# An antibody Fv against a MIP18 family-like domain

The target was a MIP18 family-like domain-containing protein from Bacteroidota, possibly just one domain of it.

Target sequence: MDTEEMKILEMLKKVIDPELMVNIIDLGLVYGATFDAAGRQIDVALTLTSPGCPMGGIIIEDAQQTLESNYPGFNVNINLVWEPAWSIERLSAKGKAELGFS

Starting Fv: VH: QVQLKQSGAELVRPGASVKLSCKASGYTFTDGQINWLKKRPGQGLEWIARIVPKLGGAYYNENFKDKATLTAEKSSSNVYMQLSSLTSEDSAVYFCARTGIINTGEGSKTLAVWGTGTTVTVSS VL: DIVMTQSQKFMSTSGGDRVSITCKTSQNVDNELAWFQQKPGQSPKLLIYSASNRYTGVSDRFTGSGSGTEFIFTISYAQSEDLADYFCHQTDDVTLTFGAGTKLELK

Computed backbone of the complex, before any changes:
Amino acid sequence: MDTEEMKILEMLKKVIDPELMVNIIDLGLVYGATFDAAGRQIDVALTLTSPGCPMGGIIIEDAQQTLESNYPGFNVNINLVWEPAWSIERLSAKGKAELGFS
Amino acid sequence: QVQLKQSGAELVRPGASVKLSCKASGYTFTDGQINWLKKRPGQGLEWIARIVPKLGGAYYNENFKDKATLTAEKSSSNVYMQLSSLTSEDSAVYFCARTGIINTGEGSKTLAVWGTGTTVTVSS
Amino acid sequence: DIVMTQSQKFMSTSGGDRVSITCKTSQNVDNELAWFQQKPGQSPKLLIYSASNRYTGVSDRFTGSGSGTEFIFTISYAQSEDLADYFCHQTDDVTLTFGAGTKLELK
């Protein structure tokens, strides 16, 4: 379970926020992921840098396509969440460097 | 069509500073990142720094942090790089380049769009 | 920093032959590798991104392959307009690095 969750997070590093050109893991936009092998279900808690982000749909679709292609036959659900609100403190060290915060 | 237009050639004296410009057009300026790169004859490209105009943050190659300063001017869609304390080692062609593949949602961070380059010559 | 090594500094062609250029990286960059062409007095031109994807408008004579730490760029049959400098570039790290380049020359 934890091992498969970590693989899901690693796959999501391929999903780039096109506004900032930083992947969603390094931006801290993924609050969690769950893997249910028996139910063939993946759920991802995803947020955005602001509620008005025009790229939200592109990010959600990219995340969904990325996981569906790696887990054929799974139901992938990208859940958009707003609590807690995203903040710059959620950037990884790499994300901070990419955006010029160190 | 996405374009980066760079300022013209510079002939400068040792010890001076120079400010190079990179004007973006054809996309929303606050989207993405602008990189600056140095090219000298017989050497590979060196990455200097990047700036994120939306947030104003800049990240520098350690080798250039005391040489280069990046700024962005949203009102004119310009990114600037100031080079200070110029020496003959700073004589080069300097490029700006935008991160990403244009016109798609593809997740590549490569440099598809480049400026035309600015030649800086530091006189002896 | 990720060191990008192109062992061939120069390559010669008589025209019509296959040319291959190798790029080795000091650490795994997955598929975050691109190939560029640069002619004198011009800006670099993107040819291949994500190791093997041709950029829009690039001839199918140009191909890329490899992953991880070893990558190959191939011109299936070289033409006079292919005489240029070719270099690899990685975007896996926050610090961007480039190969020193391989100059393709007429024999």
């Amino acid at each position: 379970m934890d091992t498969e969750e970590m693989k899901i997070l690693e796959m999501l590093k391929k999903v780039i926020d096109p506004e900032l050109m930083v992947n969603i893991i390094d931006l801290g936009l993924v609050y969690g992921a769950t893997f249910d092998a028996a139910g063939r279900q993946i759920d991802v808690a995803l947020t955005l840098t602001s509620p008005g982000c025009p790229m939200g749909g592109i990010i959600i679709e990219d995340a969904q396509q990325t996981l569906e292609s790696n887990y054929p036959g799974f139901n992938v659900n990208i859940n958009l969440v707003w609590e807690p609100a995203w903040s710059i403190e959620r950037l990884s060290a790499k994300g901070k460097a990419e955006l010029g915060f160190s | 069509q996405v374009q980066l237009k760079q300022s013209g050639a510079e002939l400068v004296r040792p010890g001076a500073s120079v400010k190079l410009s990179c004007k973006a057009s054809g996309y929303t300026f606050t989207d993405g990142q602008i990189n600056w790169l140095k090219k000298r004859p017989g050497q590979g490209l060196e990455w200097i720094a990047r700036i994120v105009p939306k947030l104003g943050g800049a990240y520098y190659n350690e080798n250039f942090k005391d040489k280069a300063t990046l700024t962005a001017e949203k009102s004119s869609s310009n990114v600037y790089m100031q080079l200070s304390s110029l020496t003959s080692e700073d004589s080069a062609v300097y490029f700006c380049a935008r991160t990403g593949i244009i016109n798609t949602g593809e997740g590549s961070k490569t440099l598809a769009v480049w400026g035309t380059g600015t030649t800086v010559t530091v006189s002896s | 920093d990720i060191v990008m090594t192109q062992s061939q500094k120069f390559m010669s062609t008589s025209g019509g032959d296959r040319v291959s250029i190798t790029c080795k990286t000091s650490q795994n960059v997955d598929n975050e590798l691109a190939w560029f062409q640069q002619k004198p007095g011009q800006s670099p031109k993107l040819l291949i991104y994500s190791a093997s994807n041709r950029y829009t408008g690039v001839s199918d004579r140009f191909t890329g392959s490899g992953s991880g730490t070893e990558f190959i760029f191939t011109i299936s049959y070289a033409q006079s307009e292919d005489l240029a400098d070719y270099f690899c570039h990685q975007t896996d790290d926050v610090t961007l690095t480039f190969g020193a380049g391989t100059k393709l020359e007429l024999k």

The site combined a loop carrying Ile16, Pro18, Glu19, Leu20 and Met21 with a C-terminal stretch, where helical Lys94, Ala97, Glu98 and Leu99 led into Gly100 and Phe101. Lys14, Pro54 and Asp62 completed it.

All structures and outcomes here came from computational prediction at the interface, and none was measured. Numbering is sequential along each chain; binder residues are marked VH or VL, and unmarked residues are the target's. Each mutant was built on, and compared with, the best design so far, called the reference.

## CDR-H2 and CDR-L3 at the C-terminal helix

The paired substitutions VH K54F and VL V94P were predicted to reduce affinity greatly. In the starting design, VH Lys54 formed a salt bridge with Glu19, and VL Val94 lay against Lys94, Ala97 and Glu98. The mutant could not be placed reliably on the target. Phenylalanine cannot make that salt bridge, and proline constrains the backbone, so either could have been responsible.

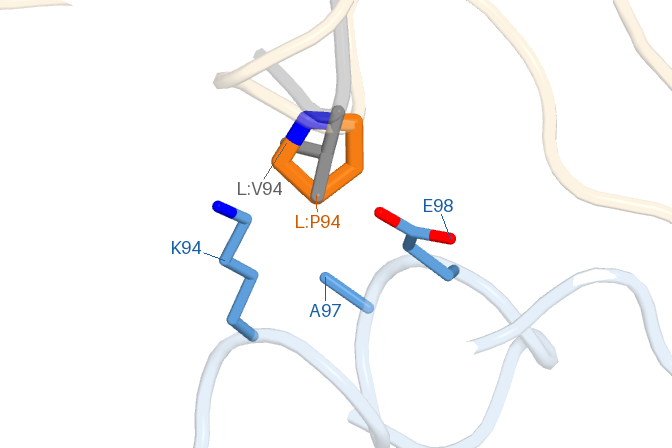
VL V94P beside the target's Lys94, Ala97 and Glu98, with the old side chain in gray, the new one in orange and target residues in blue. Dashes in these pictures mark polar contacts in a single prediction; only those that persist from model to model count as bonds in the text.

The VH V52L, VH K54R variant was expected to bind far less avidly than the reference. VH Val52 had rested on Leu99, and no dependable complex emerged. Arginine kept the positive charge facing Glu19, so charge alone was insufficient; either larger side chain may have fitted poorly.

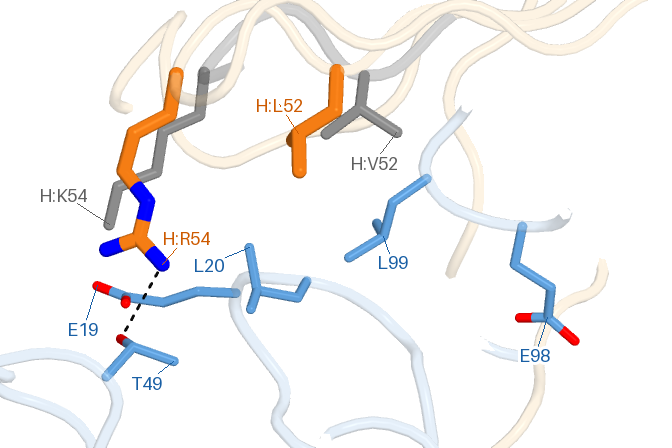
VH K54R and VH V52L with the target's Glu19, Leu20, Glu98 and Leu99.

Under VH G32A and VH V52Y, predicted affinity moved sharply downward, and the binding mode became uncertain. VH Gly32 had hydrogen-bonded to Glu19, backbone to backbone, a close approach that even a methyl group might disturb. Tyrosine also put a large ring where valine had met Leu99.

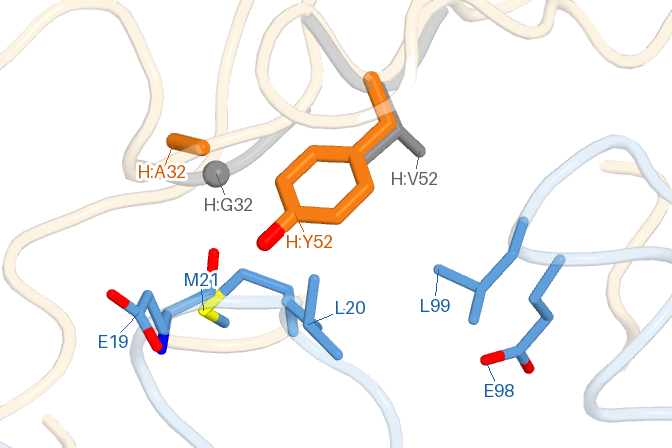
VH V52Y and VH G32A, overlaid on the earlier design's pose, with the target's Glu19, Leu20, Met21 and Leu99.

The next mutant carried VH T30V, VH G57Y and VL V94I; modelled binding was greatly diminished. VH Thr30 had only grazed Glu19, and VH Gly57 had skimmed Leu99 and Gly100. Added bulk there, or at VL 94 against the helix, may have crowded the interface, but there was no trustworthy structure to inspect.

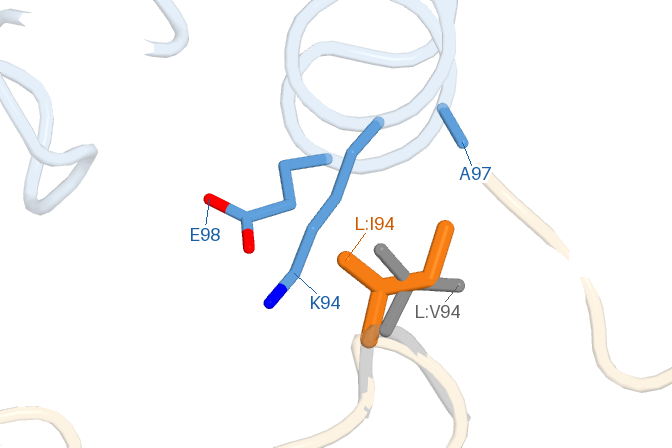
VL V94I, overlaid on the earlier design's pose, with the target's Lys94, Ala97 and Glu98.

## CDR-H1 and CDR-H2 around Glu19 and Leu99

For the complex, VH D31T with VH G100S was computed to be an affinity-enhancing change. VH Asp31 had held a negative charge close to Glu19, whereas neutral threonine settled against that residue. VH Ser100, like the glycine before it, only brushed Met21, and VH Gly105 gained a backbone hydrogen bond to Asp62. Relief of repulsion was a plausible explanation, although the mutations were not separated. This mutant became the reference.

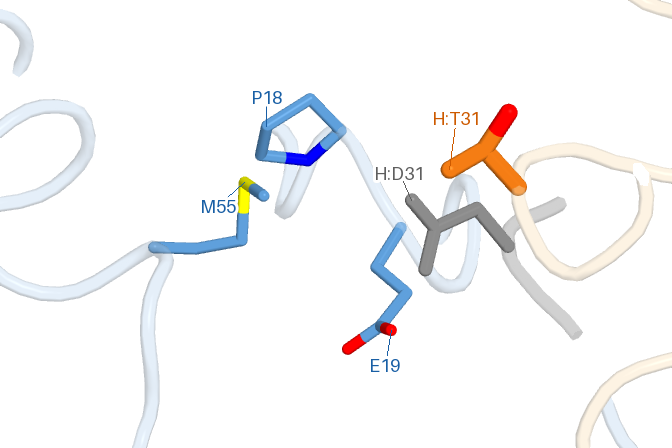
VH D31T beside the target's Pro18, Glu19 and Met55.

The substitutions VH T31L, VH G32I and VL V94L were predicted to reduce affinity severely. No credible complex remained to show what replaced the contacts of VH Thr31 and VH Gly32 with Glu19, or of VL Val94 with the helix. Every replacement was larger, suggesting that these positions left little spare room.

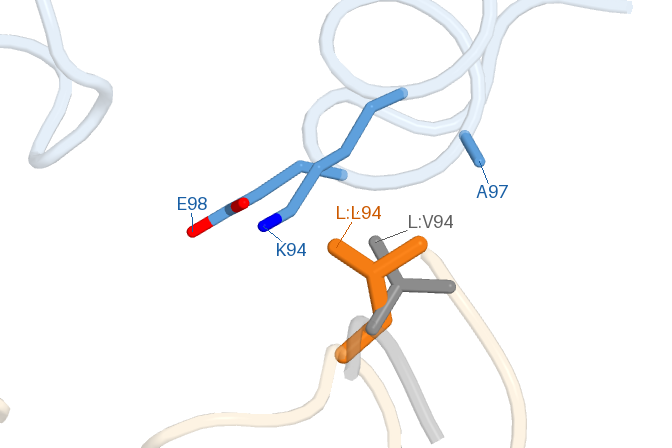
VL V94L with the target's Lys94, Ala97 and Glu98.

The VH L55I, VH G57N, VH G105T variant was predicted to bind more avidly than the reference. VH Asn57 hydrogen-bonded to the backbone of Leu99 and lay against Gly100 and Phe101; an amide suits exposed backbone where a helix ends. VH Ile55 kept Leu99 and Phe101 but released Leu20, which VH Val52 and VH Lys54 now contacted. VH Gly32 added a backbone hydrogen bond with Pro18.

In CDR-H3, VH Thr105 lost the bond to Asp62 and merely grazed Lys14, while VH Gly107 lost a backbone hydrogen bond with Lys14. The gains presumably outweighed these losses, and all three mutations were carried forward.

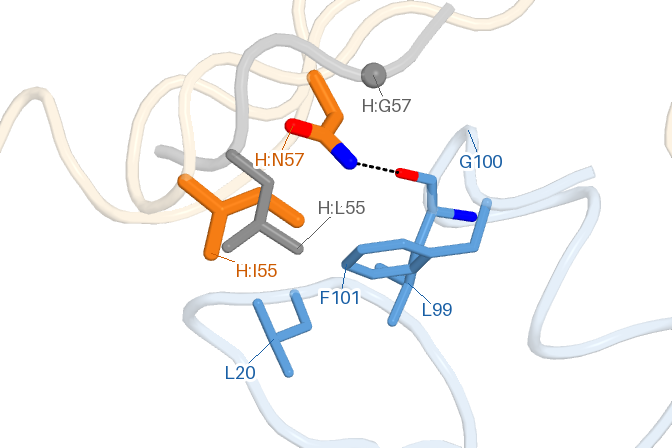
VH L55I and VH G57N with the target's Leu20, Leu99, Gly100 and Phe101.

Under VH Q33L and VH K54L, computed affinity fell steeply. VH Gln33 had hydrogen-bonded to the Leu20 backbone and rested on Met21, while VH Lys54 had paired with Glu19. Leucine can supply neither polar interaction, and the mutant found no convincing orientation on the target.

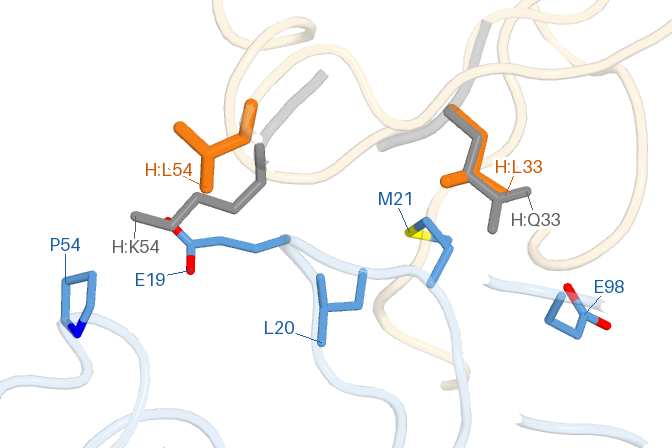
VH K54L and VH Q33L, overlaid on the earlier design's pose, with the target's Glu19, Leu20 and Met21.

Another mutant combined VH G32Y and VH N57D; predicted binding was greatly diminished, with no reliable geometry. Tyrosine may have obstructed the backbone approach of VH Gly32 to Pro18 and Glu19. Aspartate, though shaped like asparagine, lacks its side-chain hydrogen-bond donor and may have been a poor partner for the Leu99 backbone.

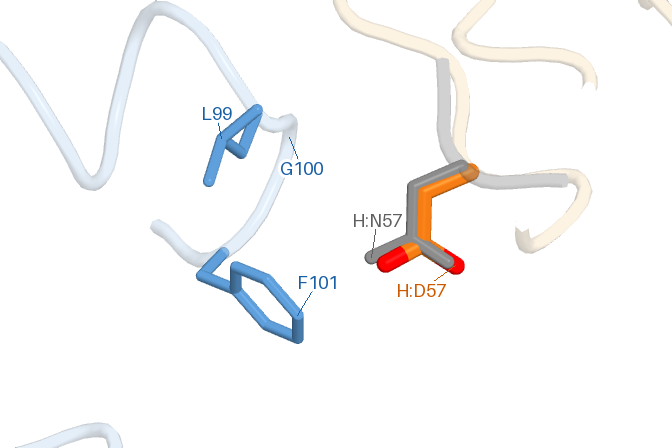
VH N57D, overlaid on the earlier design's pose, with the target's Leu99, Gly100 and Phe101.

## The surface around Met21 and Glu98

VH Q33L with VL Y55H and VL L96Y was modelled as an affinity-neutral change. VH Leu33 stayed on Met21 but gave up the hydrogen bond to Leu20. VH Thr31 and VH Gly32 lost their contacts with Glu19, and VH Lys54 came off Leu20. Neither VL position touched the target consistently, before or after. Leucine thus appeared tolerable at VH 33, casting suspicion on VH K54L in the earlier pair. The reference was unchanged.

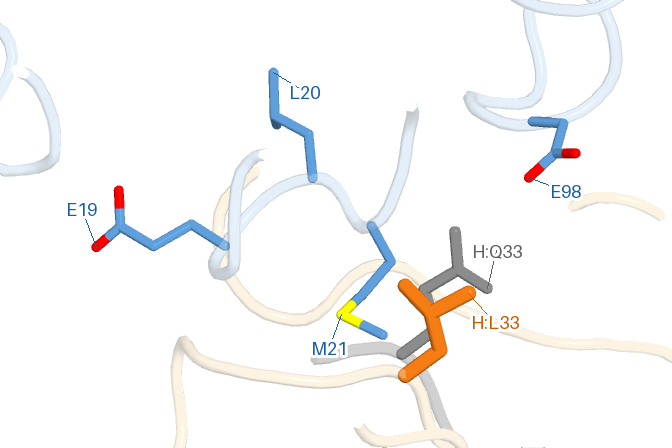
VH Q33L with the target's Glu19, Leu20, Met21 and Glu98.

The substitutions VH Q33L, VH K54D and VH E106D were predicted to reduce affinity. VH Asp54 still touched Glu19, but like charges now stood where the salt bridge had been, probably at a cost. VH Leu33 again kept only Met21, and VH 106 stayed at the fringe of Lys14. VH Thr30 gained a hydrogen bond to Glu19, but VH Thr31 and VH Gly32 lost their hold on it, and VH Ile55 slipped off Leu99.

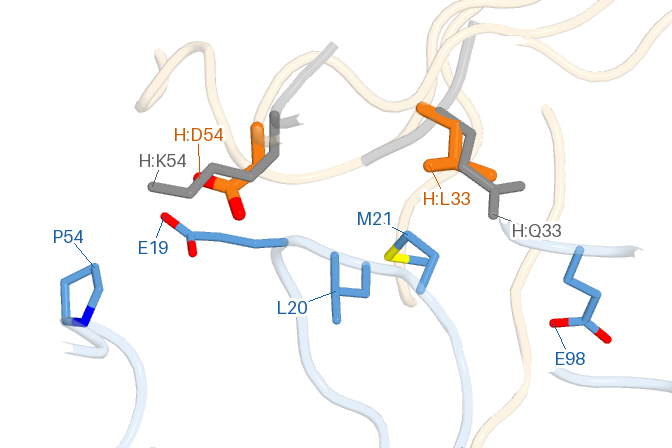
VH Q33L and VH K54D with the target's Glu19, Leu20 and Met21.

The VH Q33L, VH R50H variant was expected to bind more avidly than the reference. VH Arg50 had scarcely contacted Ala97 and Glu98, whereas the more compact histidine lay against Glu98 and hydrogen-bonded to its backbone. VH Leu33 sat on Met21, with the same losses at Glu19 and Leu20 as in the neutral mutant. That comparison pointed to histidine as the source of the gain, although it was never tried alone. Both mutations entered the reference.

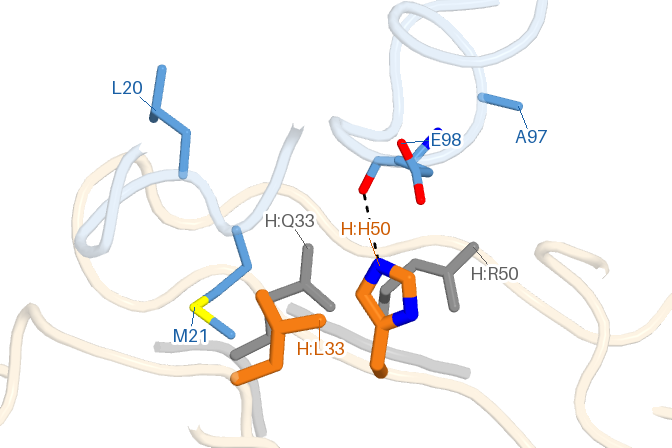
VH Q33L and VH R50H with the target's Leu20, Met21, Ala97 and Glu98.

Under VH L33G, VH T105S and VL D92L, predicted affinity dropped markedly. Glycine left little contact with Met21, and VH Ser105 no longer reached Lys14. VL Leu92 kept the backbone hydrogen bond to Lys94, though without aspartate's complementary charge, and VL Val94 picked up Ala97. Uncovering the hydrophobic Met21 was a likely cost, but its share could not be isolated.

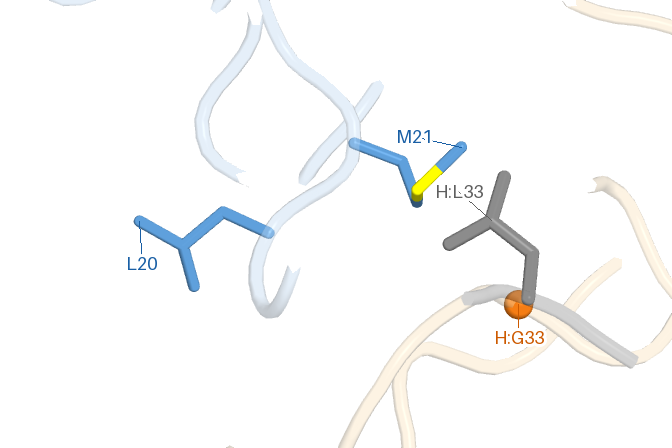
VH L33G beside the target's Leu20 and Met21.

## CDR-H3 and the edge near Lys14

A further mutant carried VH T30Y, VH N57Y and VH G107S; computed binding was greatly diminished, and its placement was unresolved. VH Thr30 had been marginal to Glu19, as had VH Gly107 to Lys14 and Ile16. The clearest sacrifice was the VH Asn57 hydrogen bond to Leu99. Tyrosine at VH 57 had now appeared in two poorly placed mutants, both also altered at VH 30.

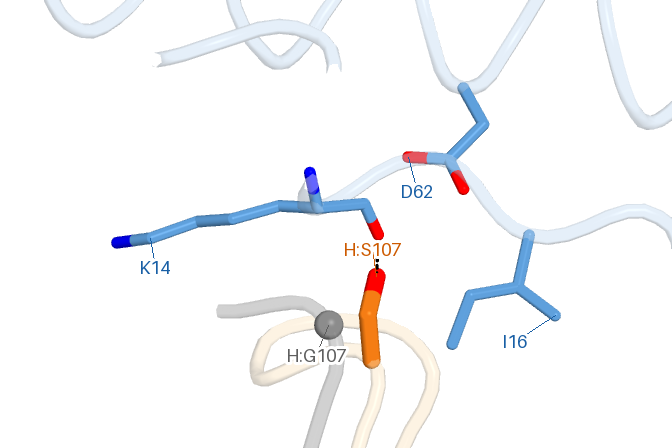
VH G107S with the target's Lys14, Ile16 and Asp62.

VH S100G with VH E106D was predicted to be an affinity-neutral change. These positions only skimmed Met21 and Lys14, respectively, before and after. That restoring glycine mattered so little hinted that VH D31T had driven the earlier gain, though the background now differed. The reference was retained.

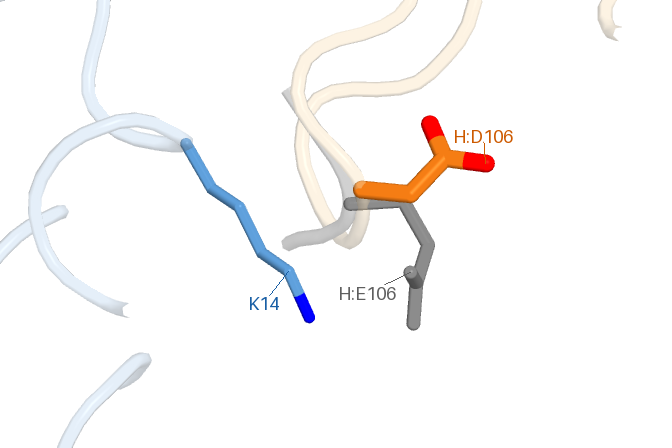
VH E106D near the target's Lys14.

The substitutions VH L33M and VH S100K were computed to reduce affinity. Methionine still rested on Met21, and lysine, like serine, hardly engaged it. VH Val52 lost its packing against Leu99, while VL Val94 gained Ala97. The longer side chains may have shifted the fit, but the contacts did not clearly explain the decline.

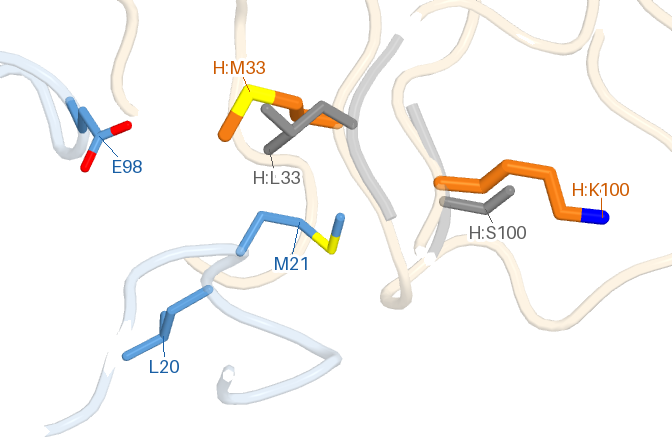
VH L33M and VH S100K with the target's Leu20, Met21 and Glu98.

The VH T105G, VH G107W variant was predicted to bind less avidly than the reference. VH Gly105 lost the slight contact with Lys14, and tryptophan, for all its size, still only brushed Lys14 and Ile16. VH Lys54 regained Leu20. These small changes left the cause unclear.

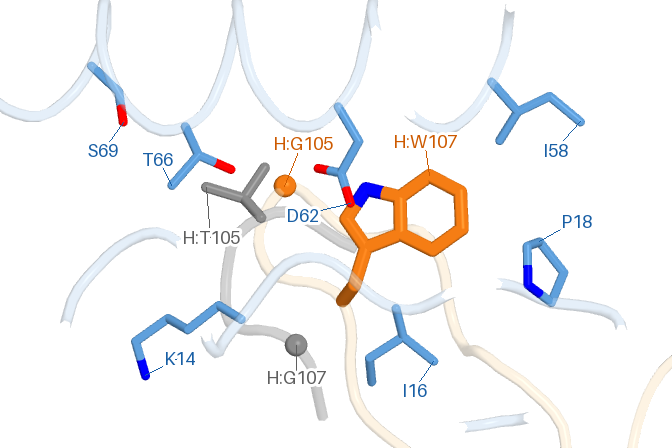
VH G107W and VH T105G with the target's Lys14, Ile16, Pro18 and Asp62.

## The interface as a whole

The best design was the reference established by VH Q33L and VH R50H, which also carried VH D31T, L55I, G57N, G100S and G105T. It was predicted to bind far better than the starting Fv, with a confidently modelled interface.

Final Fv: VH: QVQLKQSGAELVRPGASVKLSCKASGYTFTTGLINWLKKRPGQGLEWIAHIVPKIGNAYYNENFKDKATLTAEKSSSNVYMQLSSLTSEDSAVYFCARTSIINTTEGSKTLAVWGTGTTVTVSS VL: DIVMTQSQKFMSTSGGDRVSITCKTSQNVDNELAWFQQKPGQSPKLLIYSASNRYTGVSDRFTGSGSGTEFIFTISYAQSEDLADYFCHQTDDVTLTFGAGTKLELK

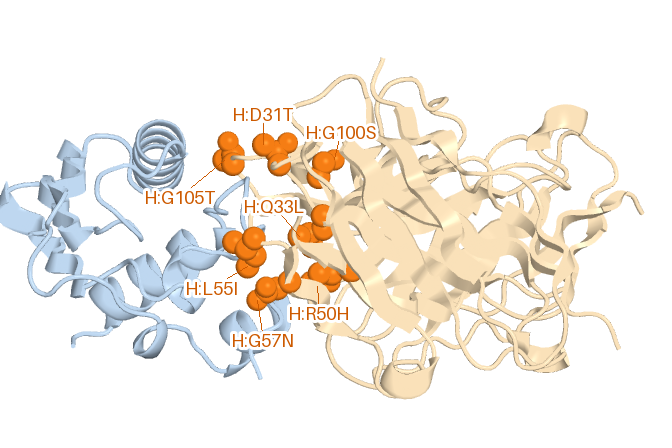
The final complex, with the target in pale blue, the binder in pale orange and side chains that differ from the start as orange spheres.

At the Glu19 loop, the predictions favored lysine at VH 54 for the salt bridge, a neutral threonine at VH 31, and glycine at VH 32, whose backbone bonded to Pro18. Met21 was covered by VH Leu33 and by the unmutated VH Ile101 and VH Lys109. The latter two also contacted Ile16, and VH Lys109 formed a salt bridge with Glu98.

Along the C-terminal stretch, the predictions favored compact aliphatic side chains, with VH Val52 on Leu20 and Leu99, VH Ile55 on Leu99 and Phe101, and VL Val94 on Lys94 and Glu98. They also favored polar groups that reached the target's backbone: VH His50 at Glu98 and VH Asn57 at Leu99. VH Tyr59 on Ala97 and the VL Asp92 backbone bond to Lys94 completed this face.

The predictions argued against acidic residues beside Glu19, replacing VH Lys54 or VL Val94, stripping the side chain from VH 33, enlarging VH 32 or VH 52, and tyrosine or aspartate at VH 57. Because every mutant combined mutations, these preferences remained inferences about individual positions.